The starting design is a 69-residue minibinder that pairs its first strand with a strand of its target, a DUF4440 domain-containing protein from Pseudomonas, and rests its second helix alongside.

Target: MAQNHLFDCGAVFVSKGIVHLCGSPAAAHEIFAPLLERHCCGDFGVAGEEIVETNLAVLAHEGEIRSTYLVSLAEDDQPILMMLTTVVGHHTTRFHLPGE

Starting binder: NKLAGEYVFPFGKGKPVVVYFPQADLSDEEINRLLDKAREEFLRLNGDSEEVRAHFEKQREAVIAELRQ

The predicted pose of the binder on its target:
Amino acid sequence: MAQNHLFDCGAVFVSKGIVHLCGSPAAAHEIFAPLLERHCCGDFGVAGEEIVETNLAVLAHEGEIRSTYLVSLAEDDQPILMMLTTVVGHHTTRFHLPGE
Amino acid sequence: NKLAGEYVFPFGKGKPVVVYFPQADLSDEEINRLLDKAREEFLRLNGDSEEVRAHFEKQREAVIAELRQ
């Protein structure tokens, strides 16, 4: 049995804030690639229970599936919140900061 | 619609391609030109097969639809 993806994340838009923090879209890809696998499989990170319930309901309807993750860019730095948001049926995902 | 910016076209564990869209209201011709170049690079990096082409085209269609919103 291979992966159990709940939805197709498609192409990933990388926000300006993410590019700034990571240094480049290529560097951002190194960060989001493992997060994207989690997102597509239903591991929405540190999302609250209400968001998890909303995300799962979206799979049957239209809407946004939102994941939030704690990401450490350097070993001793405080983690930063980063988000993956997919609109079901649009086959694209945004990798962005809270408030973007 | 969506912000001007950069899309990453991933292919599982394969090599991604990055496309920069300098503004949100690009013409269809400009969008297609950028995406045609991206397809050439995607095929070069990941192999030119029916599967790789189909994967890119699904993503391409989605990005075009998003840019047009």

The backbones of binder E6 and V8 hydrogen-bond to target V14 and V12, while V8 also leans on target H29 and F32. From the helix, K58 forms a salt bridge with target D8, and E66 hydrogen-bonds to target T92. All structures and binding outcomes here are computed, not measured.

## Round 1

Problem: What is the expected effect of P16→Q on binding?

Solution: It is expected to diminish binding sharply and is discarded. The loop proline rests against target H29, whereas the glutamine variant cannot be placed reliably. Proline's compact, rigid ring may help seat the loop.

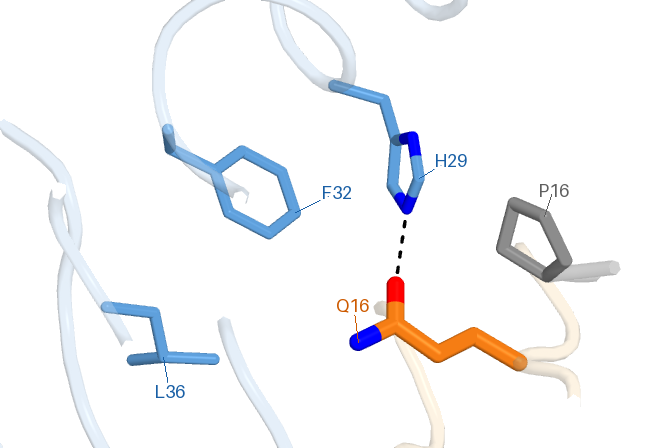
P16→Q, with the old side chain gray, the new one orange, and target H29, F32 and L36 blue. Each close-up shows one of several predicted models, with close polar atoms joined by dashes; the discussion ignores those that don't recur across predictions.

## Round 2

Problem: Would G5→F + E6→P hold the target more firmly?

Solution: No, the predicted hold is far weaker, and both are dropped. No dependable pose emerges. Proline lacks a backbone NH, so it may disrupt E6's pairing with target V14, though replacing flexible G5 could also contribute.

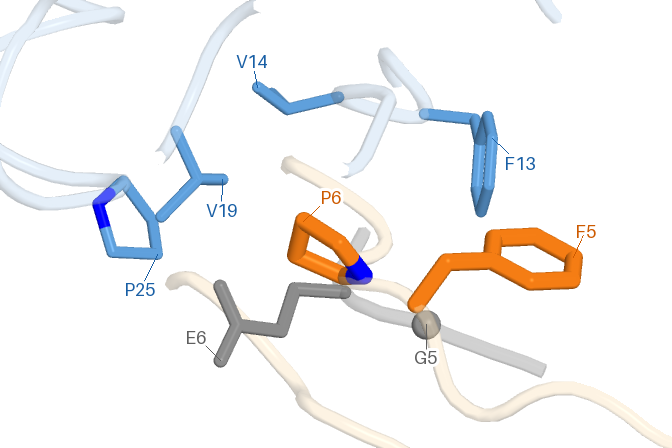
G5→F + E6→P laid onto the earlier pose, near target F13, V14, V19 and P25.

## Round 3

Problem: Does A4→E + E66→D improve binding?

Solution: Yes, predicted binding improves, and both carry forward. A4 only grazes target K16, but E4 packs against it, adding a salt bridge and a backbone hydrogen bond. The shorter D66 still touches target T92 without the hydrogen bond, and binder L3 meets target F13. Charge pairing plausibly helps, but neither mutation is tested alone.

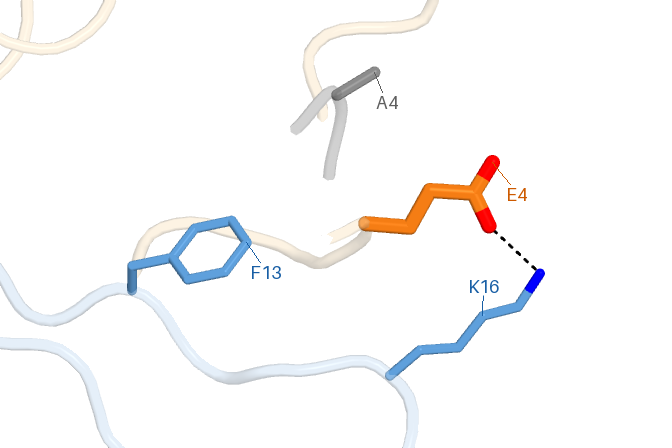
A4→E near target F13 and K16, with the old binder laid onto the new pose.

## Round 4

Problem: Is L3→I + K58→Y worse at binding than the best design so far?

Solution: Yes, it is predicted to be far worse and is rejected. L3 touches target F13 and E100, and K58 pairs with target D8, a salt bridge tyrosine cannot make. The variant's placement is too uncertain to show what goes wrong.

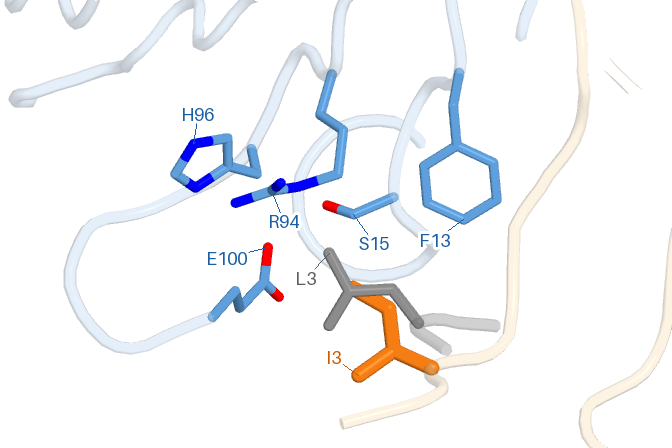
L3→I near target F13, S15, R94 and E100.

## Round 5

Problem: For binding, is A62→L an improvement or a regression?

Solution: A large predicted regression, so alanine stays. Leucine keeps alanine's contact with target H91 and reaches target G10 and A11, but binder F9 and Q59 lose their contacts there. The extra bulk seems to crowd out its neighbours.

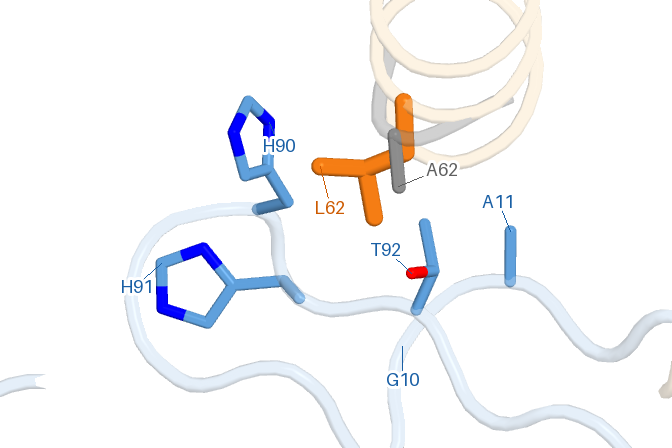
A62→L near target G10, A11 and H91.

## Round 6

Problem: How is V17→A expected to affect binding?

Solution: It is expected to enhance binding and is kept. Neither residue at this second-strand position steadily touches the target, so the effect is presumably indirect. Binder N1, V8 and A65 gain contacts while V18, K58 and Q59 lose some, leaving no clear explanation.

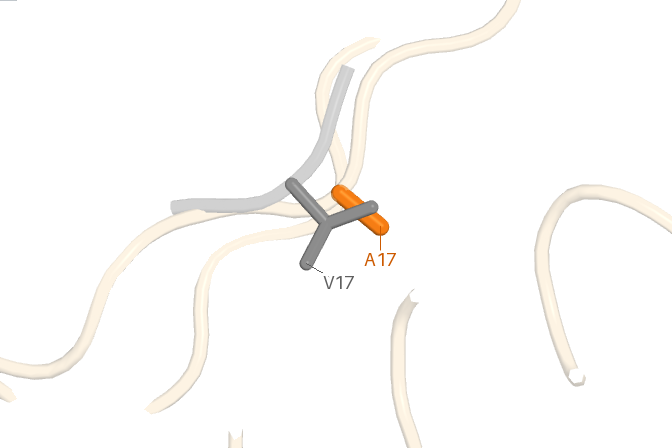
V17→A, with no target residue close enough to draw.

## Round 7

Problem: With A62→G, would the binder grip more firmly?

Solution: Yes, the modelled grip is firmer, and glycine carries forward. It gives up alanine's packing on target H91, while binder D66 gains a hydrogen bond to target H90. Together with the leucine result, this suggests that less bulk lets the helix settle better.

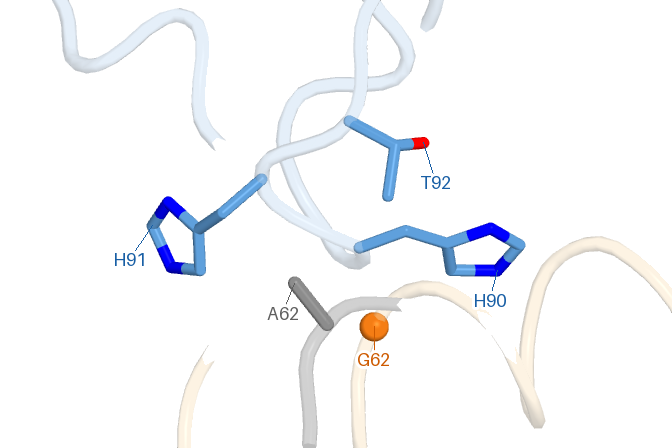
A62→G near target H90, H91 and T92.

## Round 8

Problem: Does K2→R + P10→F + A65→K strengthen binding?

Solution: Yes, predicted binding is stronger, and all three are kept. F10 packs against target A11, which proline only brushes. K65 retains contact with target H90, and R2 approaches the similarly charged target R94.

The pose also shifts: binder Y7 now pairs with target V14, E6 forms a salt bridge with target R94, and E4 loses its backbone bond to target K16. Removing proline may free the strand to realign, but no mutation can be credited individually.

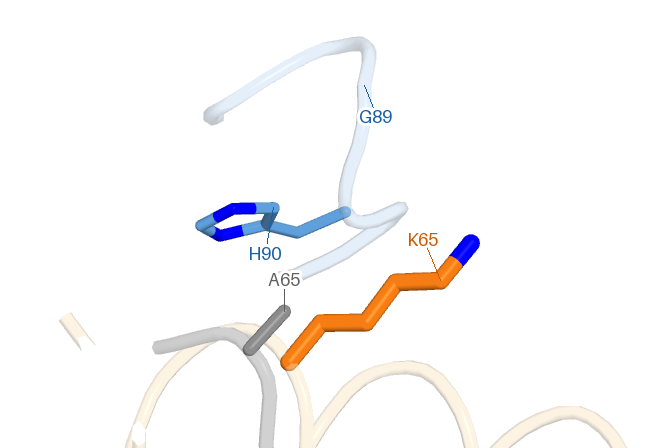
A65→K near target G89 and H90.

## Round 9

Problem: Is K58→R + L67→V worse at binding than the best design so far?

Solution: No, it is predicted to be equivalent and is not adopted. Arginine loses lysine's salt bridge to target D8, while valine, like leucine, touches target F13. That bridge appears dispensable.

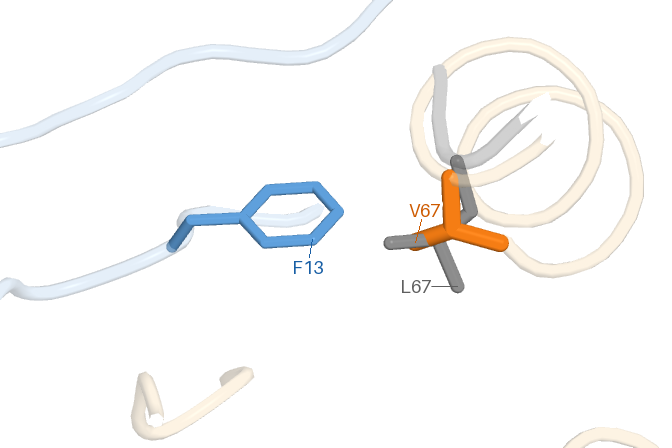
L67→V beside target F13.

## Round 10

Problem: Is F9→I + K65→L a step forward or back for binding?

Solution: A large step back in the prediction, so neither stays. F9 pairs with target V12 and nestles among target V14, P25, H29 and F32. Isoleucine instead meets target F13 in a shifted pose, while L65 still touches target H90. Losing the aromatic anchor is the likelier cause.

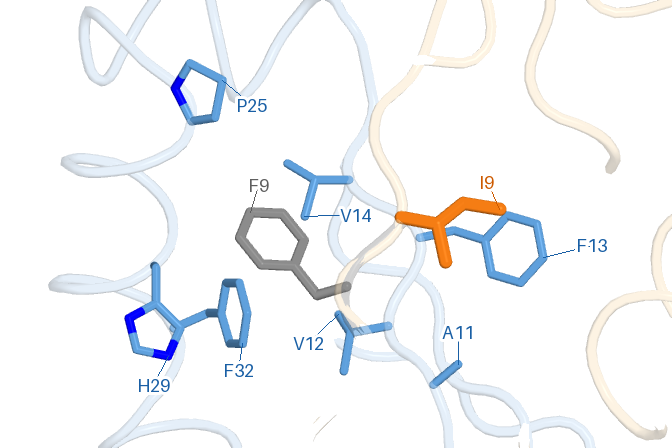
F9→I near target F13, V14, P25, H29 and F32.

## Round 11

Problem: What should D66→A do to binding?

Solution: It is expected to have essentially no effect, and aspartate stays. Alanine gives up the hydrogen bond to target T92 and the salt bridge to target R94 but still touches target F13. Those polar bonds may barely repay the cost of shedding water.

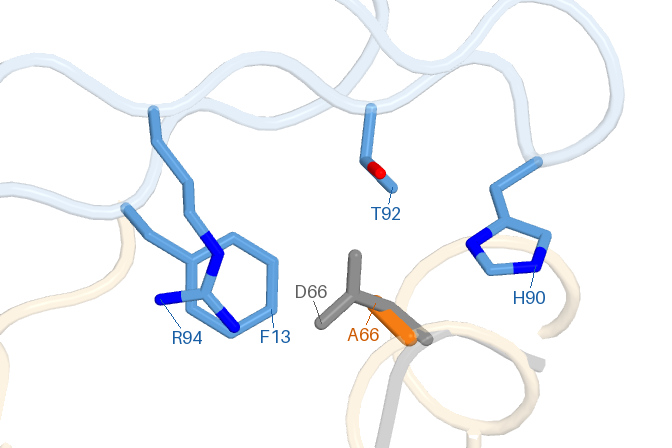
D66→A near target F13, H90, T92 and R94.

## Round 12

Problem: Would F9→E + P16→Q give a firmer hold?

Solution: No, the computed hold is much weaker, and both are discarded. Glutamate keeps the backbone pairing and hydrogen-bonds to target H29, but loses the ring's packing on target V14, P25 and F32. Q16, like proline, touches target H29. A charge probably suits this largely nonpolar patch poorly, though round 1 makes glutamine suspect too.

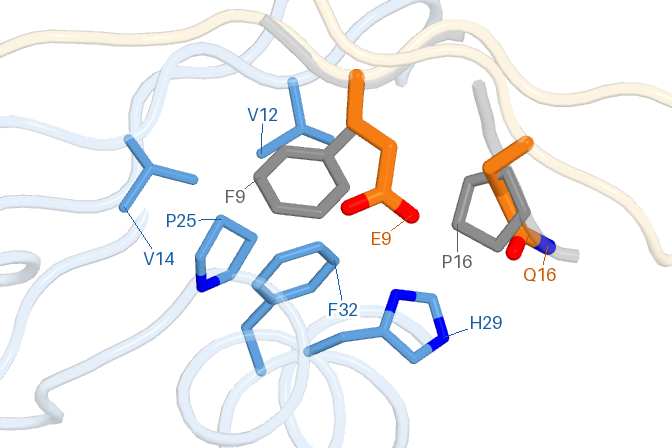
F9→E + P16→Q near target V14, P25, H29 and F32.

## Round 13

Problem: Does R2→N + E6→F + V8→I improve binding?

Solution: No, the prediction is roughly neutral, and none is kept. Positions 6 and 8 still contact target F13. Target R94 loses both an attractive partner, E6, and a repulsive neighbour, R2, so the changes may cancel.

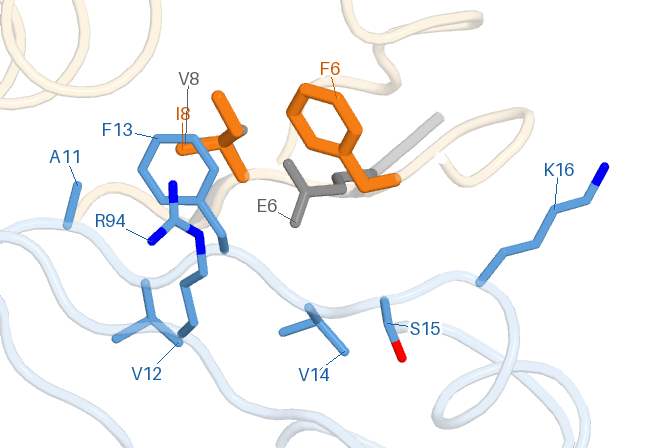
E6→F + V8→I near target F13, V14 and R94.

## Round 14

Problem: Does F9→Y + F11→R + D66→E bind worse than the best design so far?

Solution: No, modelled binding is equivalent, and the design is unchanged. Tyrosine occupies phenylalanine's site. R11 trades packing on target V12 and F32 for contact with target L36 and a hydrogen bond to the target's G10 backbone. E66 bonds to target H90 instead of T92 and R94. New contacts may offset lost ones.

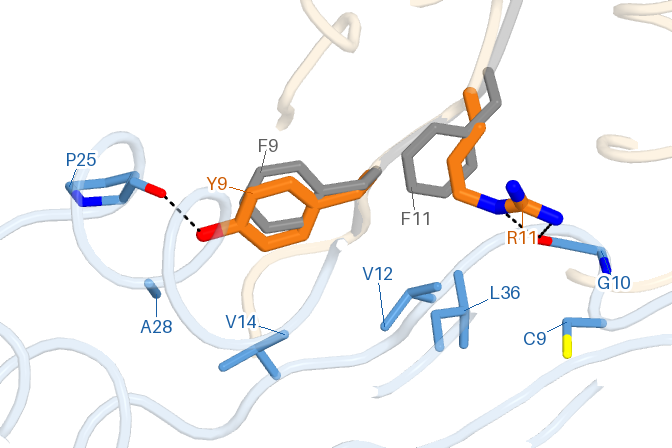
F9→Y + F11→R near target G10, V12, P25 and L36.

## Round 15

Problem: Is F9→Y alone an improvement or a regression?

Solution: Neither; predicted binding is on par, so phenylalanine stays. Tyrosine preserves most of the packing and adds a hydrogen bond to the backbone of target P25. The shared aromatic ring seems to be what counts.

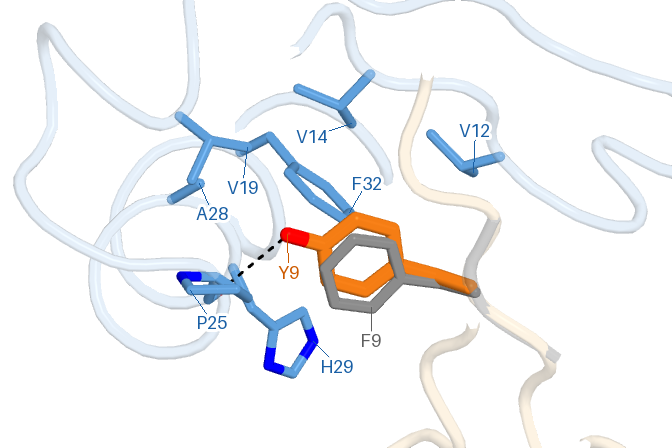
F9→Y near target V12, V14, P25 and F32.

## Round 16

Problem: What effect on binding is expected from R2→L + F11→A + D66→G?

Solution: It is expected to diminish binding and is rejected. L2 makes no lasting contact, alanine loses F11's packing on target V12 and F32, and glycine surrenders D66's polar bonds and most of its contact with target F13. Given round 11, lost packing or a more flexible helix seems likelier to matter than those bonds.

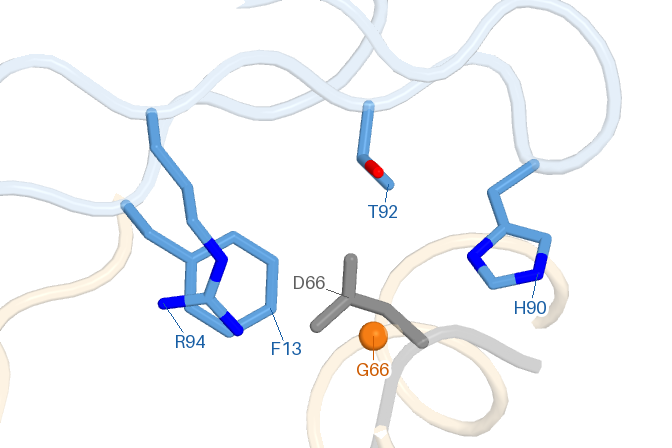
D66→G near target F13, H90, T92 and R94.

## Round 17

Problem: Would K65→T make the binder hold on more firmly?

Solution: No, it is predicted to hold about as firmly, and lysine stays. Both residues rest on target H90, suggesting that this contact needs no positive charge.

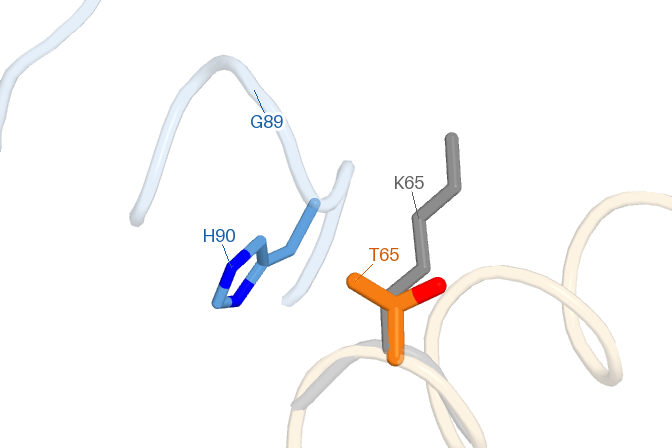
K65→T near target G89 and H90.

## Round 18

Problem: Does E6→K + Y7→R + V63→I improve binding?

Solution: No, predicted binding is far worse, and all three are dropped. K6 loses the salt bridge to target R94, and R7 keeps its backbone pairing but leaves target V19. I63 adds contact with target A11, while binder L67 slips off target F13. Extra positive charge near target K16 and R94 may be unfavorable, though the causes cannot be separated.

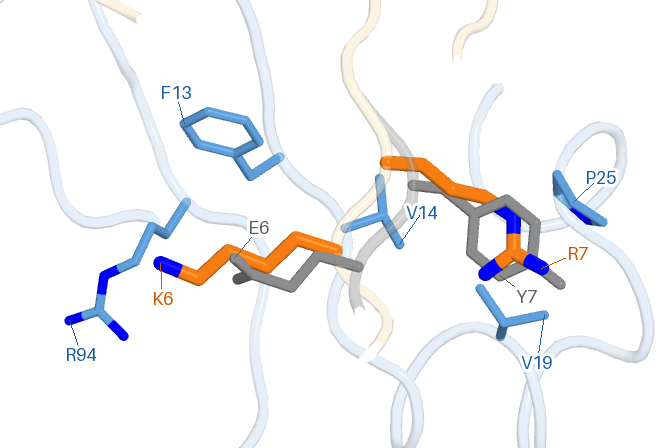
E6→K + Y7→R near target F13, V19, P25 and R94.

## The final design

The best design overall comes from round 8 and is predicted to bind far better than the start. It carries K2→R + A4→E + P10→F + V17→A + A62→G + A65→K + E66→D.

Final binder: NRLEGEYVFFFGKGKPAVVYFPQADLSDEEINRLLDKAREEFLRLNGDSEEVRAHFEKQREGVIKDLRQ

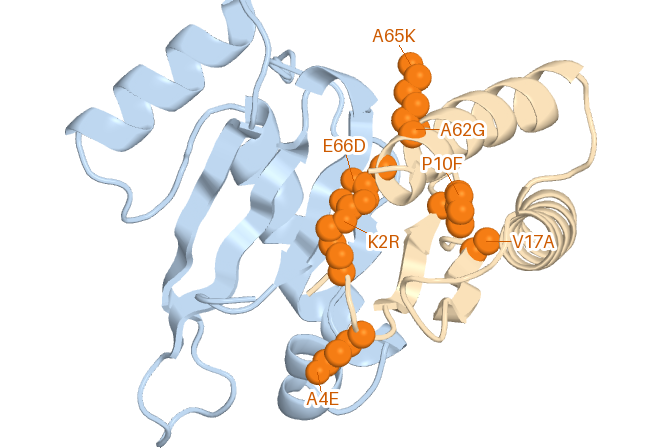
The final complex, with the target pale blue, the binder pale orange and side chains that differ from the start as orange spheres.

## What the target wants

The predictions favor a binder strand whose positions 7 and 9 pair with the backbone of target V14 and V12. Position 9 does best with an aromatic ring, phenylalanine or tyrosine, against target V14, P25 and F32. Binder Y7, F11 and P16 extend that packing, while V8, V63 and L67 supply nonpolar contacts around target F13.

On the helix, the predictions favor minimal bulk at position 62. They tolerate lysine or threonine at 65 and aspartate or alanine at 66, and the helix's salt bridges appear optional.

They disfavor leucine at 62 and, at least in the starting pose, glutamine at 16. Combined mutations also suggest avoiding proline in the pairing strand, isoleucine or glutamate at 9, positive charges at 6 and 7, and trimming back the side chains at 11 and 66 together.